# Nanobody substitutions against a phage gp6-like head-tail connector protein

A leucine near the end of a helix marks this site on a phage gp6-like head-tail connector protein. It belongs to a largely hydrophobic helical face, followed by a loop. The binder is a 122-residue nanobody. Nothing here is measured in a lab: structures and outcomes alike are computed.

Target sequence: MEETKQFHPLLAVFKERMKIFHDAEDGNLSRMLTSSEKAILDLTGAFDLSDSRTEELVLERARYLYNDQVEFFFTNFQGELLELSLQNHPIGGKEC

Starting nanobody: QVQLQESGGGLVQAGGSLRLSCAASGNIDGIYAAGWYRQAPGKEREFVAGIFIGQPPFYADSVKGRFTISRDNAKNTVYLQMNSLKPEDTAVYYCAVVVPLDSSGTRFGAYWGQGTQVTVSS

Predicted structure:
């Protein structure tokens, strides 16, 4: 039973993208990734991050959040968000 | 359970205008996001226009300046005003909406209409 800090699975990838080479912010970065994952999964209806498009949106939202720019995230990604949301959520129950 | 009904399609000459409507029925408290898509015979479905609540609308490059998406949340209805129509705009047009699934404001569902034919003759 391990009740150590469990960081978001994307933490290492995110730190590499942001060129963060220290561990001092890991807790905060992990919370940003967790918050971003929830926001993206809730909106797009994705089940998990296995689709690379969904994963990329999580990483991008976390980057905007890290830079105090999250209010601009939706403007810049609204087309992708709409497409994924419509693709992953229930459609009218027919394969047409 | 949300159902969408598109209307306003039909046959029009090039240069003409049509206004598509997409009325959402069911117990919903507004539309968080909406989009119009189209599919011509033998082609993939393509994005036309979209709008999220509280944000400016956005468009495919092929329709910018000619088409306008809007919504009336009091009527749970989304519109697509199509001006300066071209034969290339001929397609079945589908509306789609994203609505809240519960009162939490964090869960959403997507619903699609059955489509309406738009035919633009030269």

Numbering is sequential along each chain, with no antibody scheme applied. The leucine is the target's L86, surrounded at the start by the binder's Y37, A96, V98, A110 and W112. The binder's F47, F52 and F58 cover the target's L82, while Y32 meets the target's L43. Each mutant is built on the running best, initially the starting nanobody, and compared with it.

## G35A

The predicted binding outcome for G35A is a wash. The CDR1 glycine only grazes the target's L82, whereas alanine rests its methyl against that leucine. There seems to be room for the extra carbon but little to gain from it, so G35 stays.

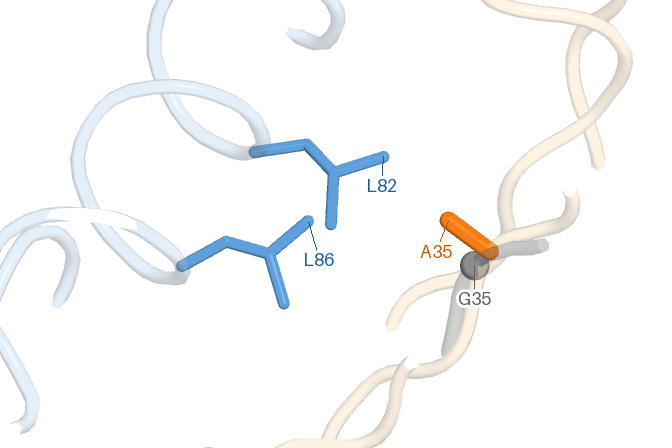
G35A beside the target's L82 and L86, with the old side chain gray, the new one orange and target residues blue. The close-ups each come from a single predicted structure, whose polar contacts are dashed; some don't hold up in repeat predictions, and the text doesn't count them.

## Q55R + A110S

Mutant Q55R + A110S gives a predicted affinity gain. In CDR2, Q55 has no lasting contact, while the longer arginine reaches the target's F74. In CDR3, serine keeps alanine's packing against the target's L86 and H89 and adds hydrogen bonds to their backbone. A small hydroxyl plausibly suits a helix end, where backbone groups lack partners. Either substitution could be responsible, and both enter the running best.

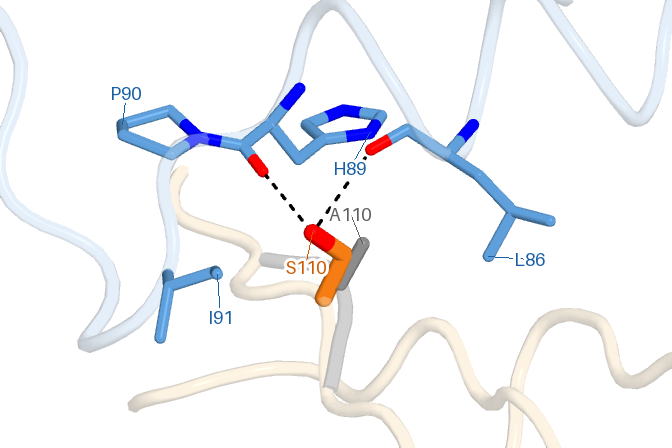
A110S with the target's L86, H89, P90 and I91, the old binder laid onto the new pose.

## Y111R

Y111R is predicted to enhance affinity. The CDR3 tyrosine lies against the target's G92; arginine instead lies along I91 and hydrogen bonds to its backbone. The binder's V2 also meets I91, and S110 forms a backbone-to-backbone hydrogen bond with it, although F108 loses its packing with the target's H89. A better hold on the target loop may explain the gain. R111 is carried forward.

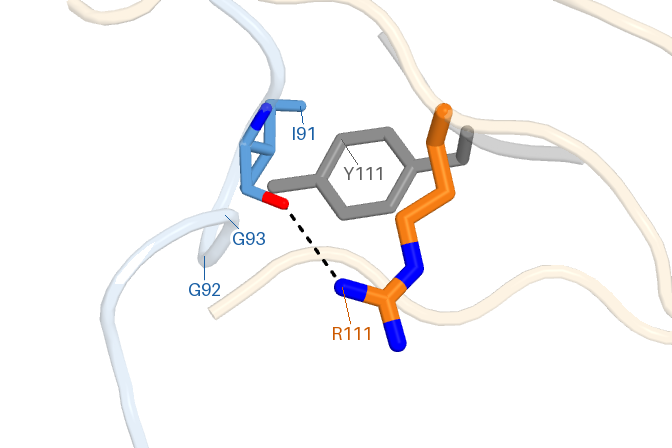
Y111R next to the target's I91, G92 and G93.

## F52I

After F52I, the binder is expected to show a large loss in affinity relative to the running best. The CDR2 phenylalanine covers the target's F74, L81 and L82, and with isoleucine the complex cannot be modelled reliably. Isoleucine is hydrophobic too, but it is shorter and branched, and probably cannot span this patch as a flat ring does. F52 stays.

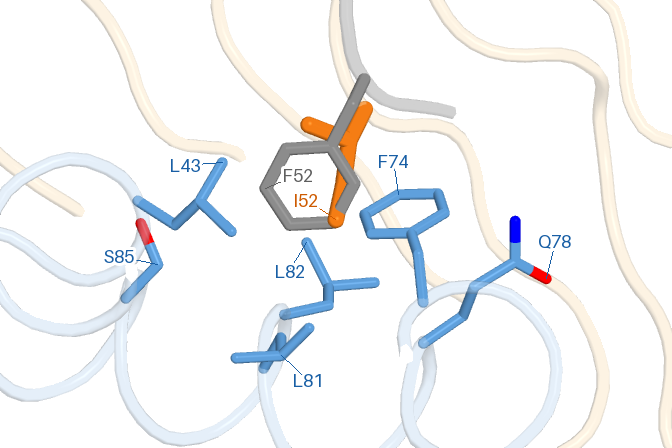
F52I among the target's L43, F74, Q78, L81, L82 and S85.

## F52W + S110F

The prediction is that F52W + S110F greatly weakens binding. Beforehand, F52 sits against the target's F74, L81 and L82, while S110 nestles against L86 and hydrogen bonds to the backbone there and along the loop. The mutant has no dependable placement, so its contacts cannot be read. Both substitutions add bulk, and the second removes a hydroxyl, but this mutant alone cannot separate their effects. Neither is taken up here.

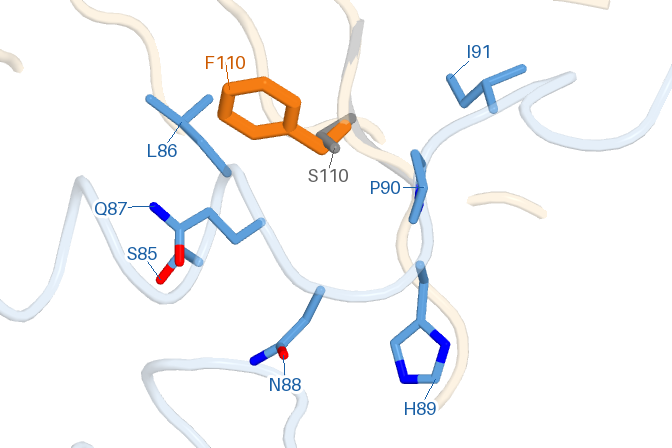
S110F with target residues S85 through I91, the mutant laid onto the earlier design's pose.

## V97N

The predicted outcome for V97N, against the running best, is a loss. Valine and asparagine at this CDR3 position both merely brush the target's L86. Elsewhere, the binder's F108 and S110 gain contact with the target's H89, and V2 loses I91. These contacts do not explain the result; perhaps valine supports the base of CDR3 better than a polar amide does. V97 stays.

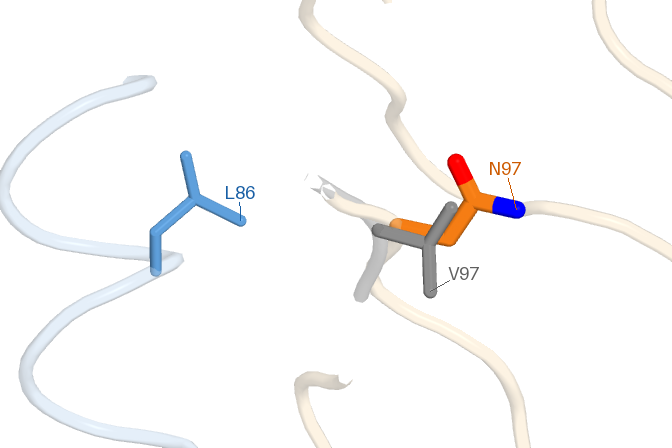
V97N near the target's L86.

## A96I

Mutant A96I gives a large predicted affinity loss. A96, at the start of CDR3, presses its methyl directly against the target's L86, and the isoleucine mutant finds no convincing binding arrangement. The likely reason is crowding: a small side chain leaves a hollow for the target's leucine, and a larger one would fill it. A96 is retained.

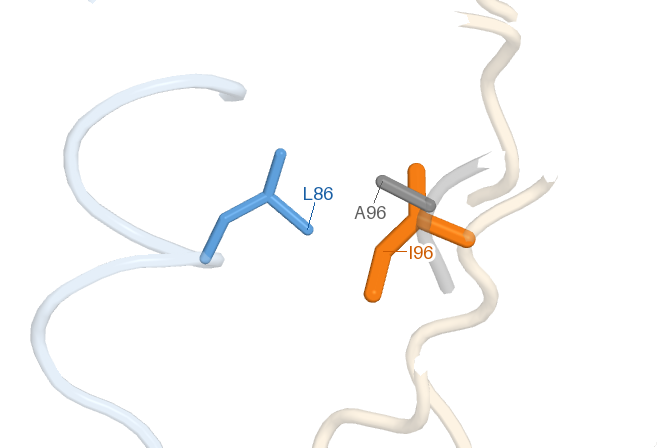
A96I beside the target's L86.

## S110P

S110P is predicted to lower affinity. Proline sits against the target's L86, H89 and P90, but serine's hydrogen bonds to the backbone of L86, H89 and I91 are gone. The binder's W112 also loses L86, while Y32 gains packing with the target's L43. Proline has neither a hydroxyl nor a backbone NH, and its nonpolar contact apparently cannot replace them. S110 stays.

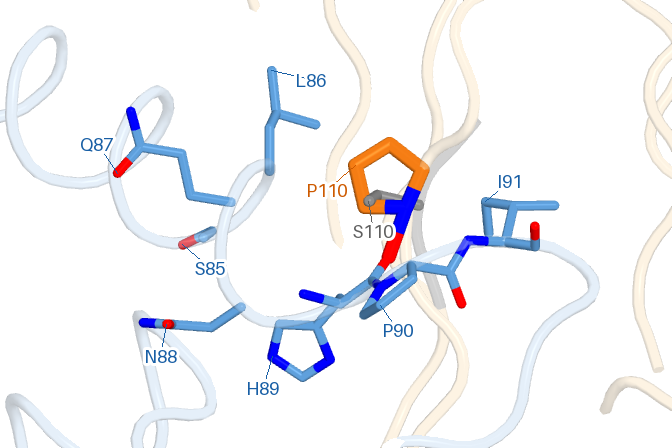
S110P alongside target residues S85 through I91.

## F58Y + L101M

After F58Y + L101M, the binder is expected to lose much of its affinity. In the running best, F58 of CDR2 lies against the target's Q78 and L82, and L101 of CDR3 against I91. The mutant yields no trustworthy complex. Tyrosine might bury a hydroxyl without a partner, or the more flexible methionine might hold the loop poorly. Neither is tested alone, and both are dropped.

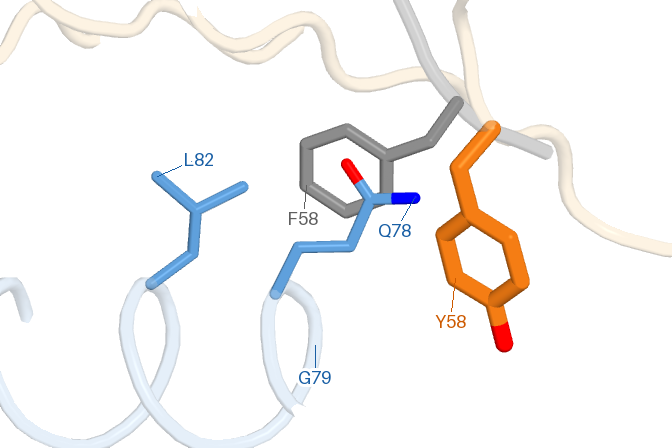
F58Y with the target's Q78, G79 and L82.

## F52W

The prediction is that F52W leaves binding about unchanged. Tryptophan keeps phenylalanine's contacts with the target's F74, L81 and L82 and adds a hydrogen bond to the backbone of Q78. The binder's S110 also gains one to the backbone of the target's H89. The patch seems to accept either aromatic ring, which points to S110F, alone or in combination, as the problem in the earlier pair. The running best keeps F52.

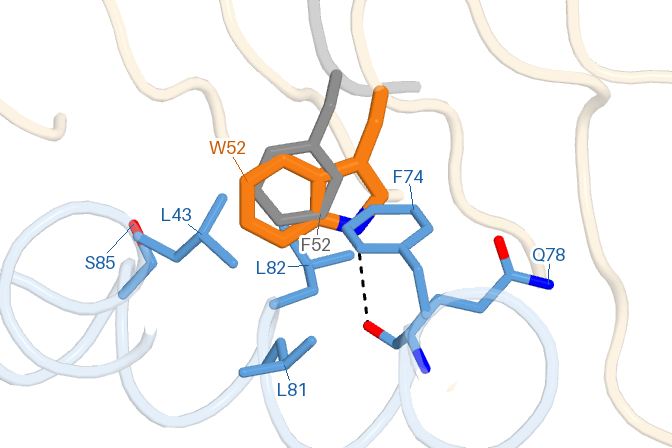
F52W among the target's L43, F74, Q78, L81, L82 and S85.

## Y32I + V99G

The predicted outcome for Y32I + V99G is a loss. Y32 of CDR1 lightly touches the target's D42 and L43, and V99 of CDR3 skims I91; neither replacement keeps a regular contact. The binder shifts, bringing F52 to the target's S85, moving V98 from S85 to H89, and letting R107 hydrogen bond to the backbone of D42. Meanwhile, V2 loses I91 and S110 loses its hydrogen bond to L86. One or both original residues may help set the binder's position, and both stay.

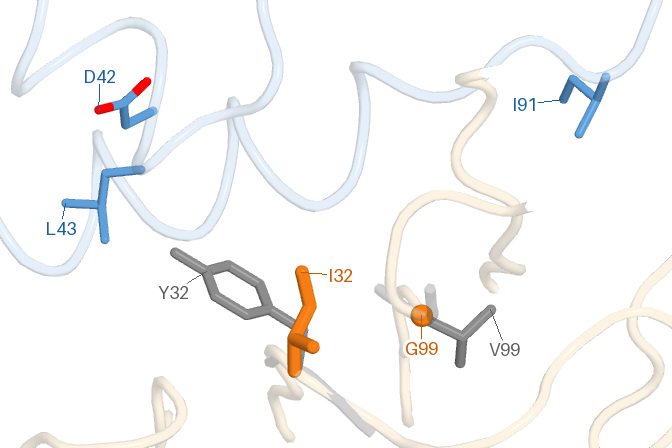
Y32I + V99G with the target's D42, L43 and I91.

## F52R

Mutant F52R gives a large predicted affinity loss. The ring that covers the target's F74, L81 and L82 becomes a flexible, charged chain, and no reliable complex emerges. Burying a charge on this nonpolar patch is probably costly. Together with the isoleucine and tryptophan mutants, this suggests a need for an aromatic ring at binder position 52. F52R is dropped.

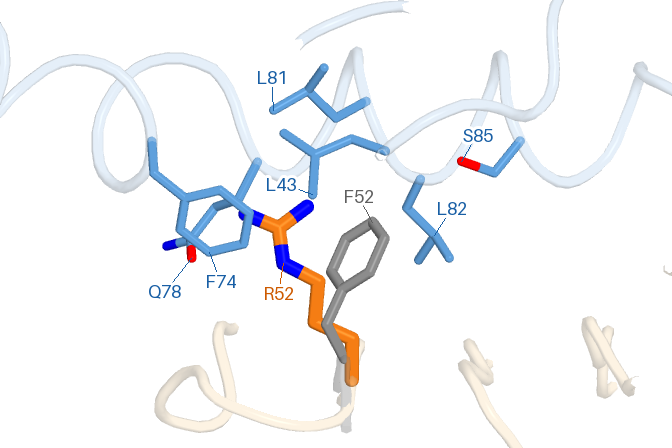
F52R with the target's L43, F74, Q78, L81, L82 and S85, the mutant laid onto the earlier design's pose.

## A96L

A96L is predicted to lower affinity sharply. Alanine's close fit against the target's L86 gives way to a complex too uncertain to interpret. Leucine branches farther from the backbone than isoleucine yet fares similarly, so the obstacle appears to be size more than branching. A96 stays.

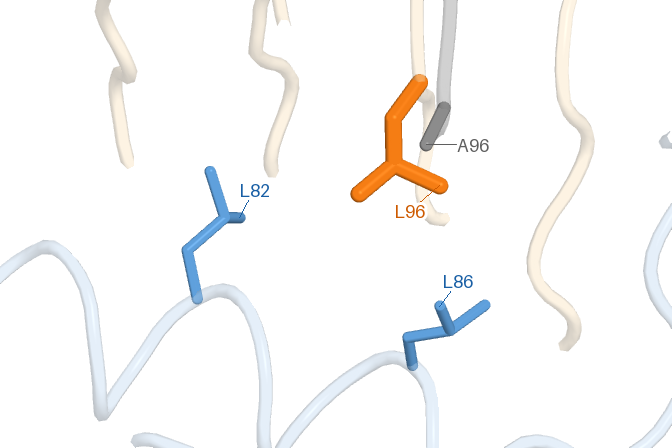
A96L near the target's L82 and L86.

## F108R

After F108R, the binder is expected to gain affinity over the running best. The CDR3 phenylalanine makes only glancing contact with the target's H89. Arginine reaches another part of the site, hydrogen bonding to the backbone of D42 and resting against G45, and the binder's Y32 also bonds to the D42 backbone. A long hydrogen-bond donor likely suits the exposed carbonyls at this helix end. R108 joins the running best.

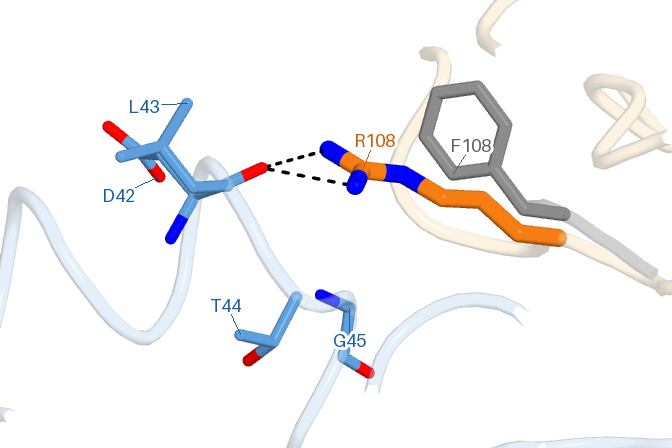
F108R beside the target's D42, L43, T44 and G45.

## D29Y + F52W + P57G + G109A

The prediction is that D29Y + F52W + P57G + G109A strengthens binding. Positions 29 in CDR1 and 57 in CDR2 have no persistent target contact before or after. W52 again covers the target's F74, L81 and L82 and bonds to the Q78 backbone. In CDR3, G109 brushes the target's H89 and I91, while A109 brushes H89 and G92.

Elsewhere, the binder's F58 gains the target's G79, R108 gains H89, and S110 bonds to the H89 backbone. V2 and L101 lose I91, and Y32 loses its bond to D42. F52W alone is neutral in an earlier background, and the others are not isolated, so no single substitution earns the credit. All four are carried forward.

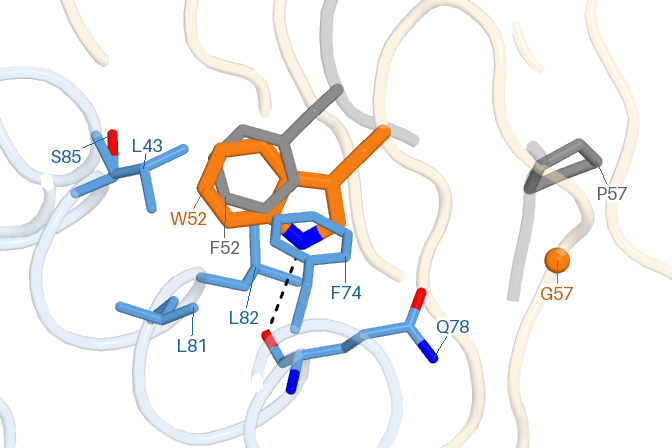
F52W and P57G with the target's L43, F74, Q78, L81, L82 and S85.

## R108H

The predicted outcome for R108H is a loss. Arginine bonds to the backbone of the target's D42 and leans against H89, whereas histidine only just reaches D42. The binder's Y32 also loses a hydrogen bond to the backbone of the target's L43. Like phenylalanine, histidine probably lacks the reach to bridge these two parts of the site. R108 stays.

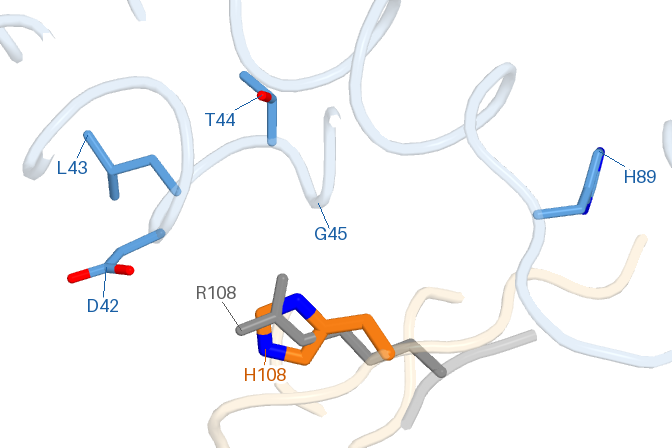
R108H with the target's D42, L43, T44, G45 and H89.

## R111S

Mutant R111S gives predicted affinity parity. In the current running best, R111 only skims the target's P90, I91 and G92, and serine makes no lasting contact. Arginine's earlier hydrogen bond is already absent, so there seems little to lose. The earlier gain may depend on its background, or partly on removing tyrosine. R111 stays.

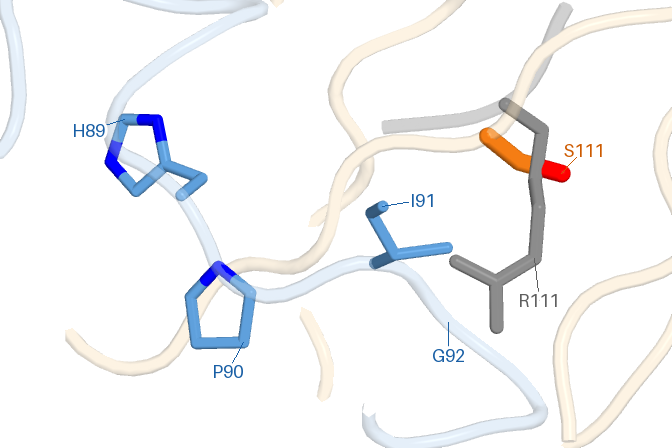
R111S near the target's H89, P90, I91 and G92.

## The resulting nanobody

The overall best carries D29Y + F52W + Q55R + P57G + F108R + G109A + A110S + Y111R. Its interface is modelled with confidence, and it is predicted to bind far better than the start.

Final sequence: QVQLQESGGGLVQAGGSLRLSCAASGNIYGIYAAGWYRQAPGKEREFVAGIWIGRPGFYADSVKGRFTISRDNAKNTVYLQMNSLKPEDTAVYYCAVVVPLDSSGTRRASRWGQGTQVTVSS

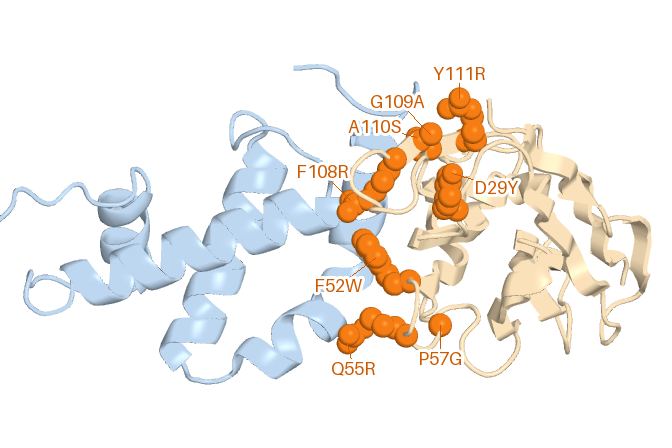
The whole final complex, with the target pale blue, the binder pale orange and side chains that differ from the start as orange spheres.

## What this target wants

The predictions favor a close-fitting hollow around the target's L86, formed by the binder's Y37, A96, V98, S110 and W112. Position 96 does best small. Position 110 favors serine, which fits against the leucine while bonding to the target backbone.

Over the target's F74, L81 and L82, the predictions favor phenylalanine or tryptophan at binder position 52. F58 covers the adjoining Q78, G79 and L82, and R55 meets F74, though neither is tested alone.

At the edge, a long hydrogen-bond donor is favored: binder R108 links the target's D42 backbone and H89. Y32 bonds to the target's L43 backbone, and R107, never substituted, forms a salt bridge with the target's E95. Binder positions 35 and 111 show some tolerance.

The predictions argue against bulk at binder position 96, isoleucine or arginine at 52, asparagine at 97, histidine or phenylalanine at 108, and proline or probably phenylalanine at 110. F58Y + L101M and Y32I + V99G are disfavored as pairs, with the responsible substitutions unresolved.